User: A tyrosine lying between two cysteines marks this site on a glutaredoxin from Aeromonadaceae. How does my nanobody meet it?

Target: MSLPAVSDLNRLSLYMRPSCPYCVRVADFCGQAEIALENRNIAEGIHLEALMTGGGKRQVPCLQIIDDQGQSHWLYESLDIIGYLKQQFAI

Starting nanobody: QLQLVESGGGLVQAGGSLRLSCTASGSATDMGWFRQGPGKEREFVASIEVRSGKPYYVDSVKGRFTISRDNAKNTLYLQMNSLKSEDTAVYYCAADETGSDEDFDHWGKGTRVTVSS

Folding the sequences together gives this model.
């Protein structure tokens, strides 16, 4: 299953914990690349529930990608998330 | 089984410095330091990508703490400068062998750091 192409940051949300080392890795990349993702801290129950329902596991970071039809795609693994962002934003 | 042994903890006055060491018995893709202060949950402090040497820090320690690694000795260091009372904690060395974003799965027993005013 291929991931949708996205050029608009408002279709992306990063499920995370502030104290997660791999979340810090994604945040560091985003800061250097000047990409401002919306963060969804899974300490909030609504975000944890959305992650479990949509992504299927409690692991963070996880990028929610909303396609043109409003369907969510859930991308795990900080290195894969960074790779996706590089591709979408030509970095 | 990857084993991690910390050393270098102790009592130090505020504003002082301390260097923690962690010797690893094998290889990992990522290594780091976590800490648990009195009455608090364990929190991330710093990590390093073993292959690239790229470090990462929680904001509260940036500019004060430096993580580094000696590949020849397979030893991870945490140089802690300008110590504050809120840095008082048991410091744990941790490692991730798999390279996935699952939580770090190998942990040392910890070394206590007490910062007095």
């Amino acid at each position: 299953m291929s991931l949708p192409a996205v050029s608009d940051l408002n279709r992306l949300s990063l499920y995370m914990r502030p104290s997660c080392p791999y979340c810090v890795r994604v945040a560091d990349f985003c800061g250097q690349a000047e990409i401002a993702l919306e963060n969804r801290n899974i300490a909030e129950g609504i975000h944890l529930e959305a992650l479990m329902t949509g992504g299927g596991k409690r692991q963070v970071p996880c990028l929610q990608i909303i396609d043109d039809q409003g369907q969510s795609h859930w991308l795990y693994e900080s290195l894969d998330i960074i790779g996706y962002l590089k591709q979408q934003f030509a970095i | 089984q990857l084993q991690l042994v910390e050393s270098g903890g102790g009592l130090v006055q505020a504003g002082g410095s301390l260097r923690l060491s962690c010797t690893a018995s094998g290889s990992a893709t990522d290594m780091g330091w976590f800490r648990q202060g009195p009455g608090k949950e364990r929190e991330f402090v710093a990590s390093i990508e073993v292959r690239s040497g790229k470090p990462y820090y929680v904001d509260s320690v940036k500019g004060r703490f430096t993580i580094s690694r000696d590949n020849a000795k397979n030893t991870l260091y945490l140089q802690m400068n300008s110590l504050k009372s809120e840095d008082t904690a048991v410091y744990y060395c941790a490692a991730d062998e798999t390279g996935s974003d699952e939580d770090f799965d190998h942990w040392g027993k910890g070394t206590r750091v007490t910062v007095s005013s």

Advisor: All structures and binding outcomes here are computed predictions, not assay measurements. Numbering is sequential along each chain, without an antibody scheme.

That tyrosine, target Tyr22, touches binder Asp96, Asp101 and Phe104. Binder Phe34, Phe44 and Phe104 surround target Pro21. Further along the helix, target Arg25 pairs with binder Asp30 and Glu49.

User: Binder Asp30 has that salt bridge to Arg25. Does D30T make a weaker binder?

Advisor: No, predicted binding is about the same. Threonine only grazes the arginine, whose charge Glu49 may satisfy alone. The starting design remains the template, our best so far.

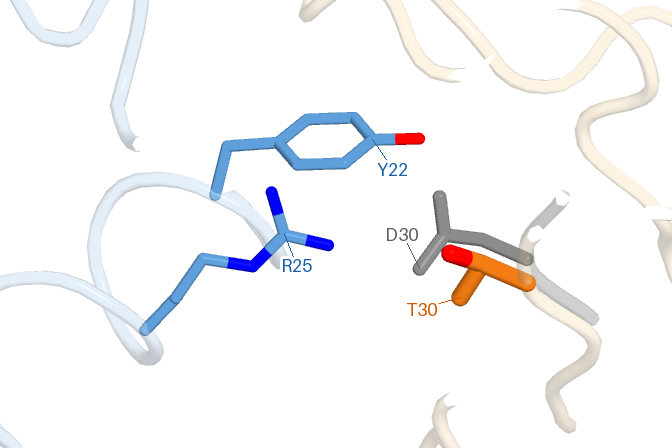
D30T is shown by target Tyr22 and Arg25, with the old side chain gray, the new one orange and target residues blue. The close-ups each come from a single predicted structure, whose polar contacts are dashed; the discussion ignores those that don't recur across predictions.

User: Consider S100T, where binder Ser100 brushes target Tyr22 and Glu77. Does it raise, lower or preserve binding?

Advisor: It raises predicted binding and joins the template. The contacts stay just as faint and don't explain the gain; perhaps the branched side chain steadies the loop.

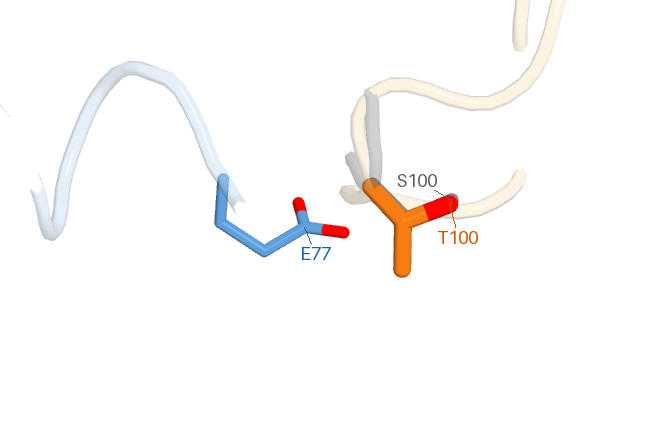
S100T is shown by target Glu77.

User: Binder Asp30 rests against target Tyr22, and both it and Glu49 pair with target Arg25. If we make D30T+E49D, do we lose affinity?

Advisor: No, modelled affinity is roughly kept, and the template stands. Thr30 hardly reaches either target residue, but Asp49 keeps a salt bridge, which may suffice.

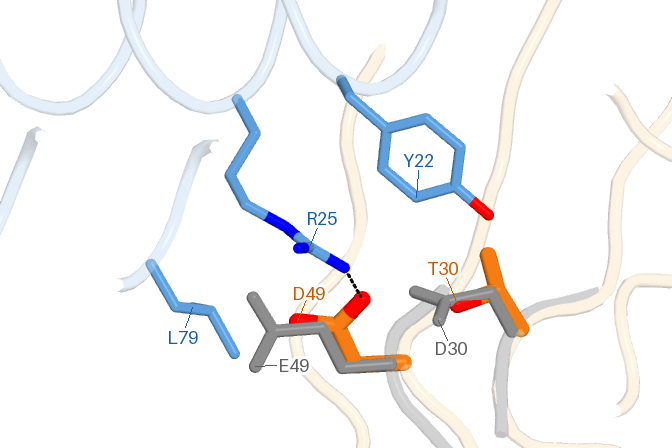
D30T+E49D is shown with target Tyr22, Arg25 and Leu79.

User: Should I prioritize D30E+E49I, at those same two partners of Arg25?

Advisor: No, predicted binding falls. Glu30 keeps a salt bridge, while Ile49 scarcely meets the arginine. Losing charge and packing at position 49 is a plausible cause, though neither swap is tried alone.

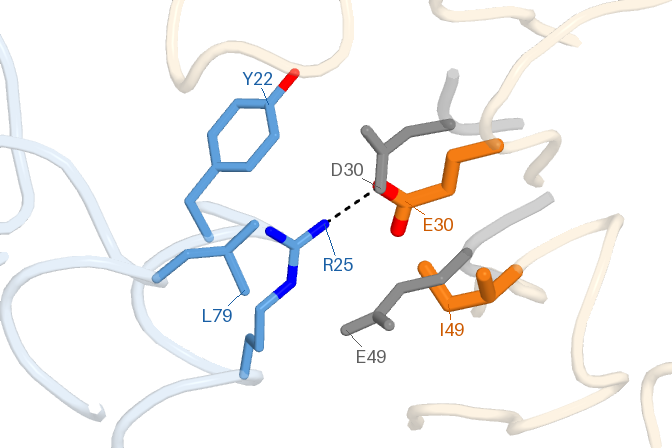
D30E+E49I is shown with target Tyr22, Arg25 and Leu79.

User: Binder Tyr56 lies against target Arg25 and Asp28, and Glu49 bridges to that arginine. Does E49D+Y56D weaken binding?

Advisor: Yes, it is predicted to be far weaker. This candidate has no reliable placement, so its contacts are unknown. Since E49D is tolerated in another pairing, suspicion falls on trading an aromatic ring for an acid near target Asp28.

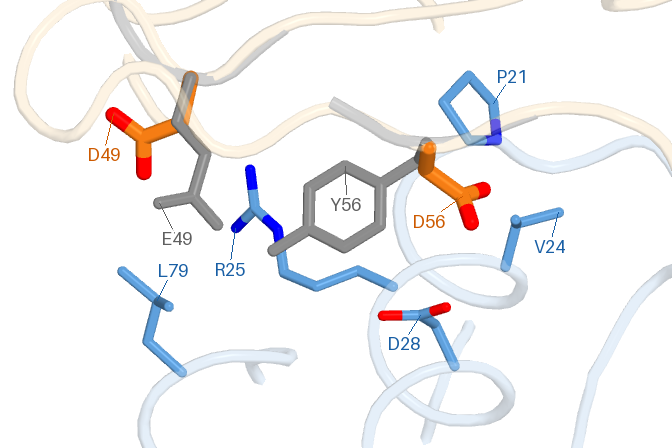
E49D+Y56D is laid onto the earlier design's pose, near target Val24, Arg25 and Asp28.

User: Consider D96N+E97Q. Binder Asp96 hydrogen-bonds to target Tyr22, and Glu97 has no lasting contact. What happens to binding?

Advisor: Computed binding rises, and both swaps enter the template. Asn96 keeps the hydrogen bond, and Gln97 stays free of the target. Removing two charges may ease repulsion within this acidic loop, but neither swap can take the credit alone.

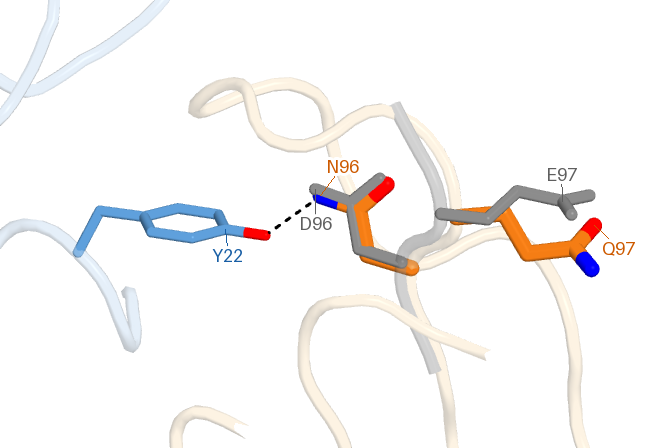
D96N+E97Q is shown by target Tyr22.

User: Binder Asp101 nestles against target Tyr22, Glu77 and Ser78, hydrogen-bonding to the last two despite Glu77's like charge. Does D101R cost affinity?

Advisor: Yes, predicted affinity falls. Arg101 finds no stable partner, the binder shifts, and its Glu102 approaches Glu77. Backbone hydrogen bonds from binder Phe44 to target Ser19 and binder Thr100 to target Tyr22 disappear, as does binder Asp103's salt bridge to target Arg17. Aspartate's fit apparently outweighs the repulsion.

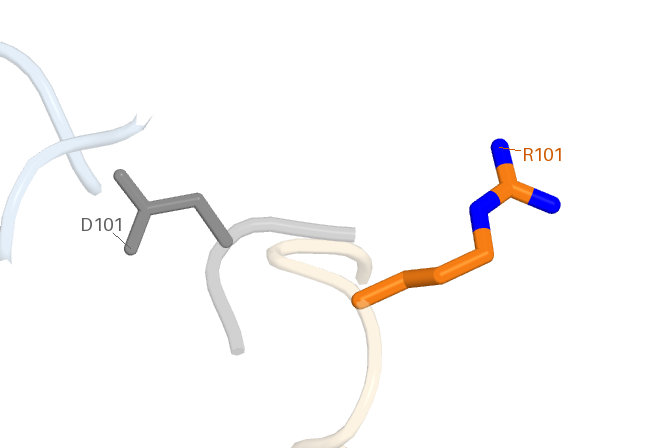
D101R is shown with the old binder laid onto the new pose.

User: Should I prioritize D30T+Y56Q? Both original binder residues touch target Arg25, and Tyr56 also touches target Asp28.

Advisor: No, expected binding drops sharply. Thr30 skims Arg25, and Gln56 lies on target Val24 and Arg25. Binder Lys62 gains a salt bridge to Asp28, but the bonds to target Ser19 and Arg17 go. As D30T alone is neutral on the starting design, the missing ring is the likelier cause.

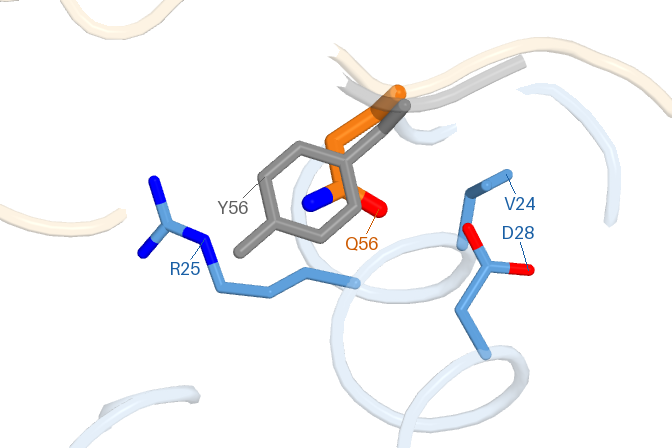
Y56Q is shown with target Val24, Arg25 and Asp28.

User: Back at binder Asp101, with its hydrogen bonds to target Glu77 and Ser78, does D101N make a weaker binder?

Advisor: Yes, a weaker one is predicted. Asn101 only brushes target Gln59 and Glu77, binder Glu102 moves in, and the same three outlying bonds vanish as with arginine. Similar size seems insufficient, probably because a carboxylate better accepts hydrogen bonds from Ser78's backbone and hydroxyl.

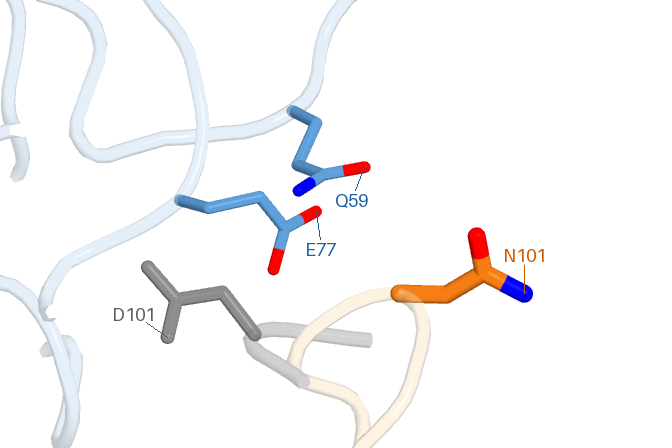
D101N is shown by target Gln59 and Glu77, with the old binder laid onto the new pose.

User: Consider D105A, at a binder aspartate with no persistent target contact. Does binding rise, fall or hold?

Advisor: It rises in the prediction, so the template takes this swap. Alanine makes no steady contact either, leaving no direct explanation. Less crowding of negative charge in the loop may help.

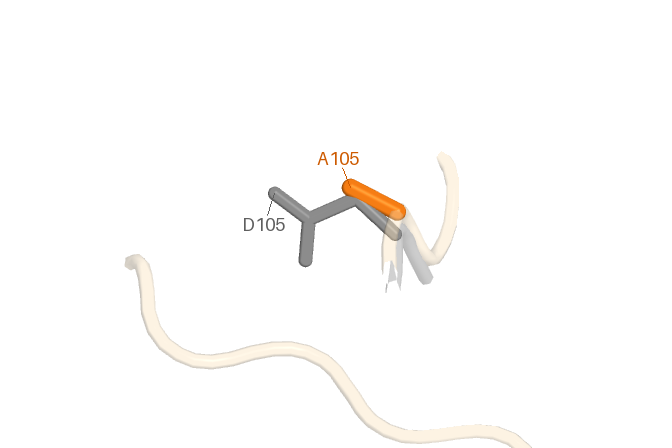
D105A is shown in close-up.

User: Binder Thr100 lightly touches target Tyr22 and Glu77, while binder Glu102 grazes target Tyr22 and Gln59. Do we lose affinity with T100Y+E102Q?

Advisor: Yes, modelled affinity falls. Tyr100 leans on Glu77 and Gln102 skims Gln59, but the backbone bond to target Ser19 is lost. The bulky ring may unseat the binder, though either swap could be responsible.

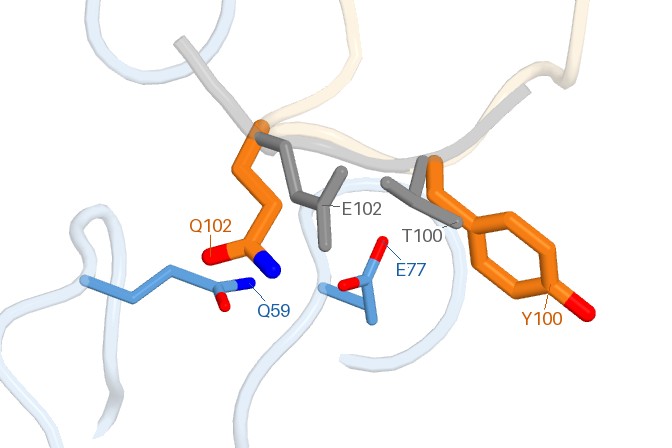
T100Y+E102Q is shown by target Gln59 and Glu77.

User: In this template, binder Asp30 presses on and hydrogen-bonds to target Tyr22, besides pairing with Arg25. Is D30S a candidate to prioritize?

Advisor: No, predicted binding falls steeply. Serine retains only a glancing contact with Arg25. Binder Asp101 now pairs with that arginine, binder Glu102 gains a backbone bond to Tyr22, and the bond to target Ser19 goes. Given threonine's earlier tolerance, lost charge alone is an incomplete explanation: its methyl may help, or this template may depend more on Asp30.

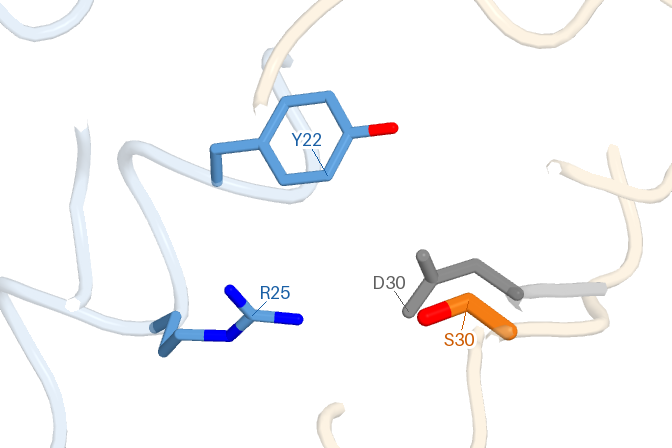
D30S is shown by target Tyr22 and Arg25.

User: Binder Pro55 has no regular contact with the target. Does P55G weaken binding?

Advisor: No, computed binding is essentially unchanged, and the template keeps proline. Glycine also stays clear, suggesting that the rigid ring is dispensable.

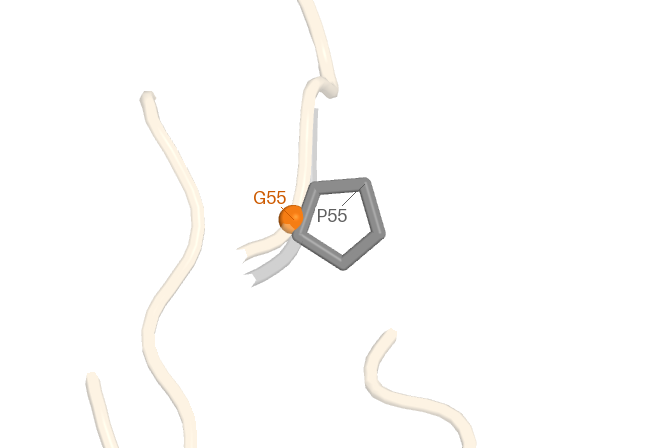
P55G is shown in close-up.

User: Consider T100V, where binder Thr100 just reaches target Tyr22 and Glu77. What does it do to binding?

Advisor: It lowers predicted binding greatly. Valine makes the same faint contacts, yet binder Phe44 loses both its packing and its hydrogen bond with target Ser19. Valine resembles threonine in shape, so the hydroxyl, shared with serine, probably matters, perhaps by organizing the loop.

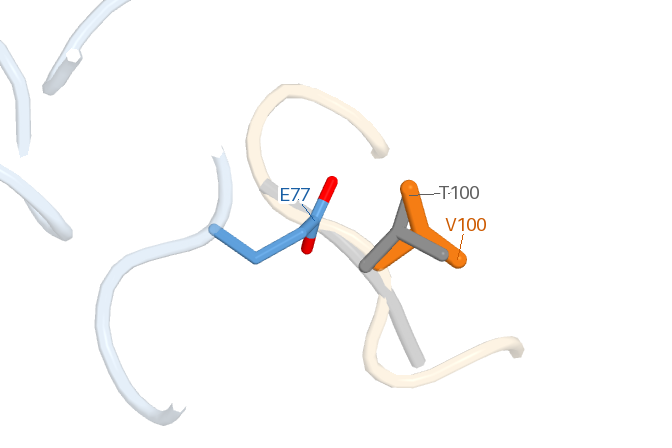
T100V is shown by target Glu77.

User: Binder Gln97 has no settled target partner. If we make Q97K, do we lose affinity?

Advisor: No, expected affinity holds about level, and the template stays. Lysine finds no partner either, which may explain the tolerance.

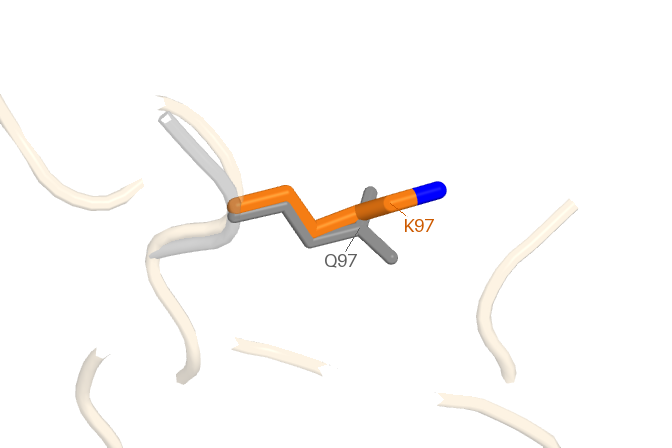
Q97K is shown in close-up.

User: Should I prioritize P55I, again at the binder proline that lacks a steady contact?

Advisor: No, predicted binding falls. Isoleucine doesn't engage the target, but binder Asp101 pairs with target Arg25 and the bond to target Ser19 disappears. Since glycine is tolerated, branched bulk beside binder Tyr56 may disturb the fit.

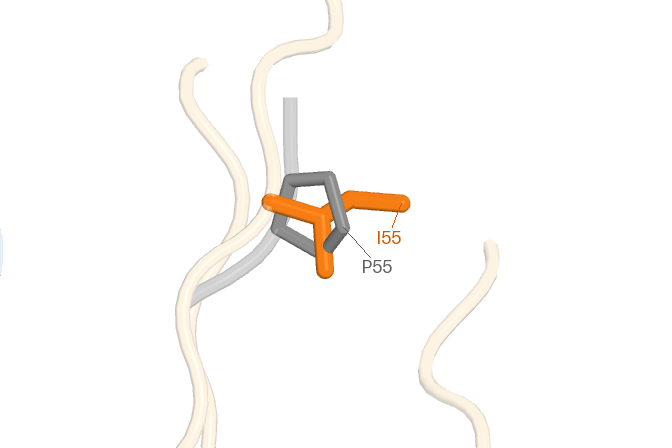
P55I is shown in close-up.

User: Which design comes out best, and what does this target want?

Advisor: The template carrying S100T+D96N+E97Q+D105A is predicted to bind far better than the start, with a confidently modelled interface.

Final nanobody: QLQLVESGGGLVQAGGSLRLSCTASGSATDMGWFRQGPGKEREFVASIEVRSGKPYYVDSVKGRFTISRDNAKNTLYLQMNSLKSEDTAVYYCAANQTGTDEDFAHWGKGTRVTVSS

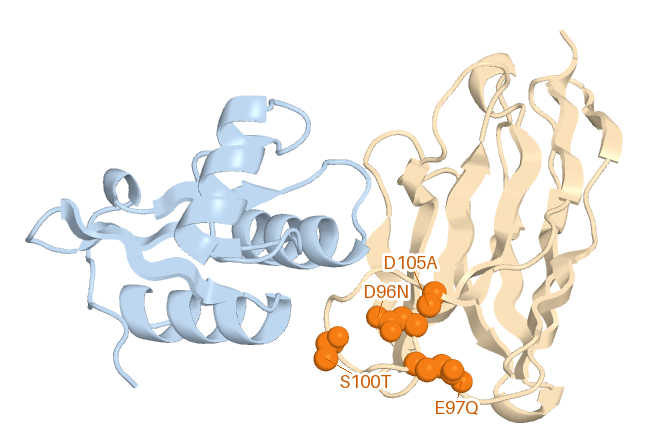
The final complex shows the target in pale blue, the binder in pale orange and side chains differing from the start as orange spheres.

The predictions favor an aromatic core with polar anchors. Binder Phe34, Phe44 and Phe104, never varied here, cover target Pro21, while binder Tyr56 lies across target Arg25 and Asp28. Binder Asp30 and an acid at 49 suit that arginine, binder Asn96 hydrogen-bonds to target Tyr22, and binder Asp101 holds target Ser78. Binder Lys62 and Asp103 add salt bridges to target Asp28 and Arg17, respectively.

In the binder's long loop, the predictions favor threonine at 100 and fewer acids across 96, 97 and 105. They argue against replacing Asp101 or Tyr56, against serine at 30, valine at 100 or isoleucine at 55, and less certainly against isoleucine at 49 or tyrosine at 100. Many candidates with weaker predicted binding lose the backbone bond between binder Phe44 and target Ser19, so check it even after a distant swap.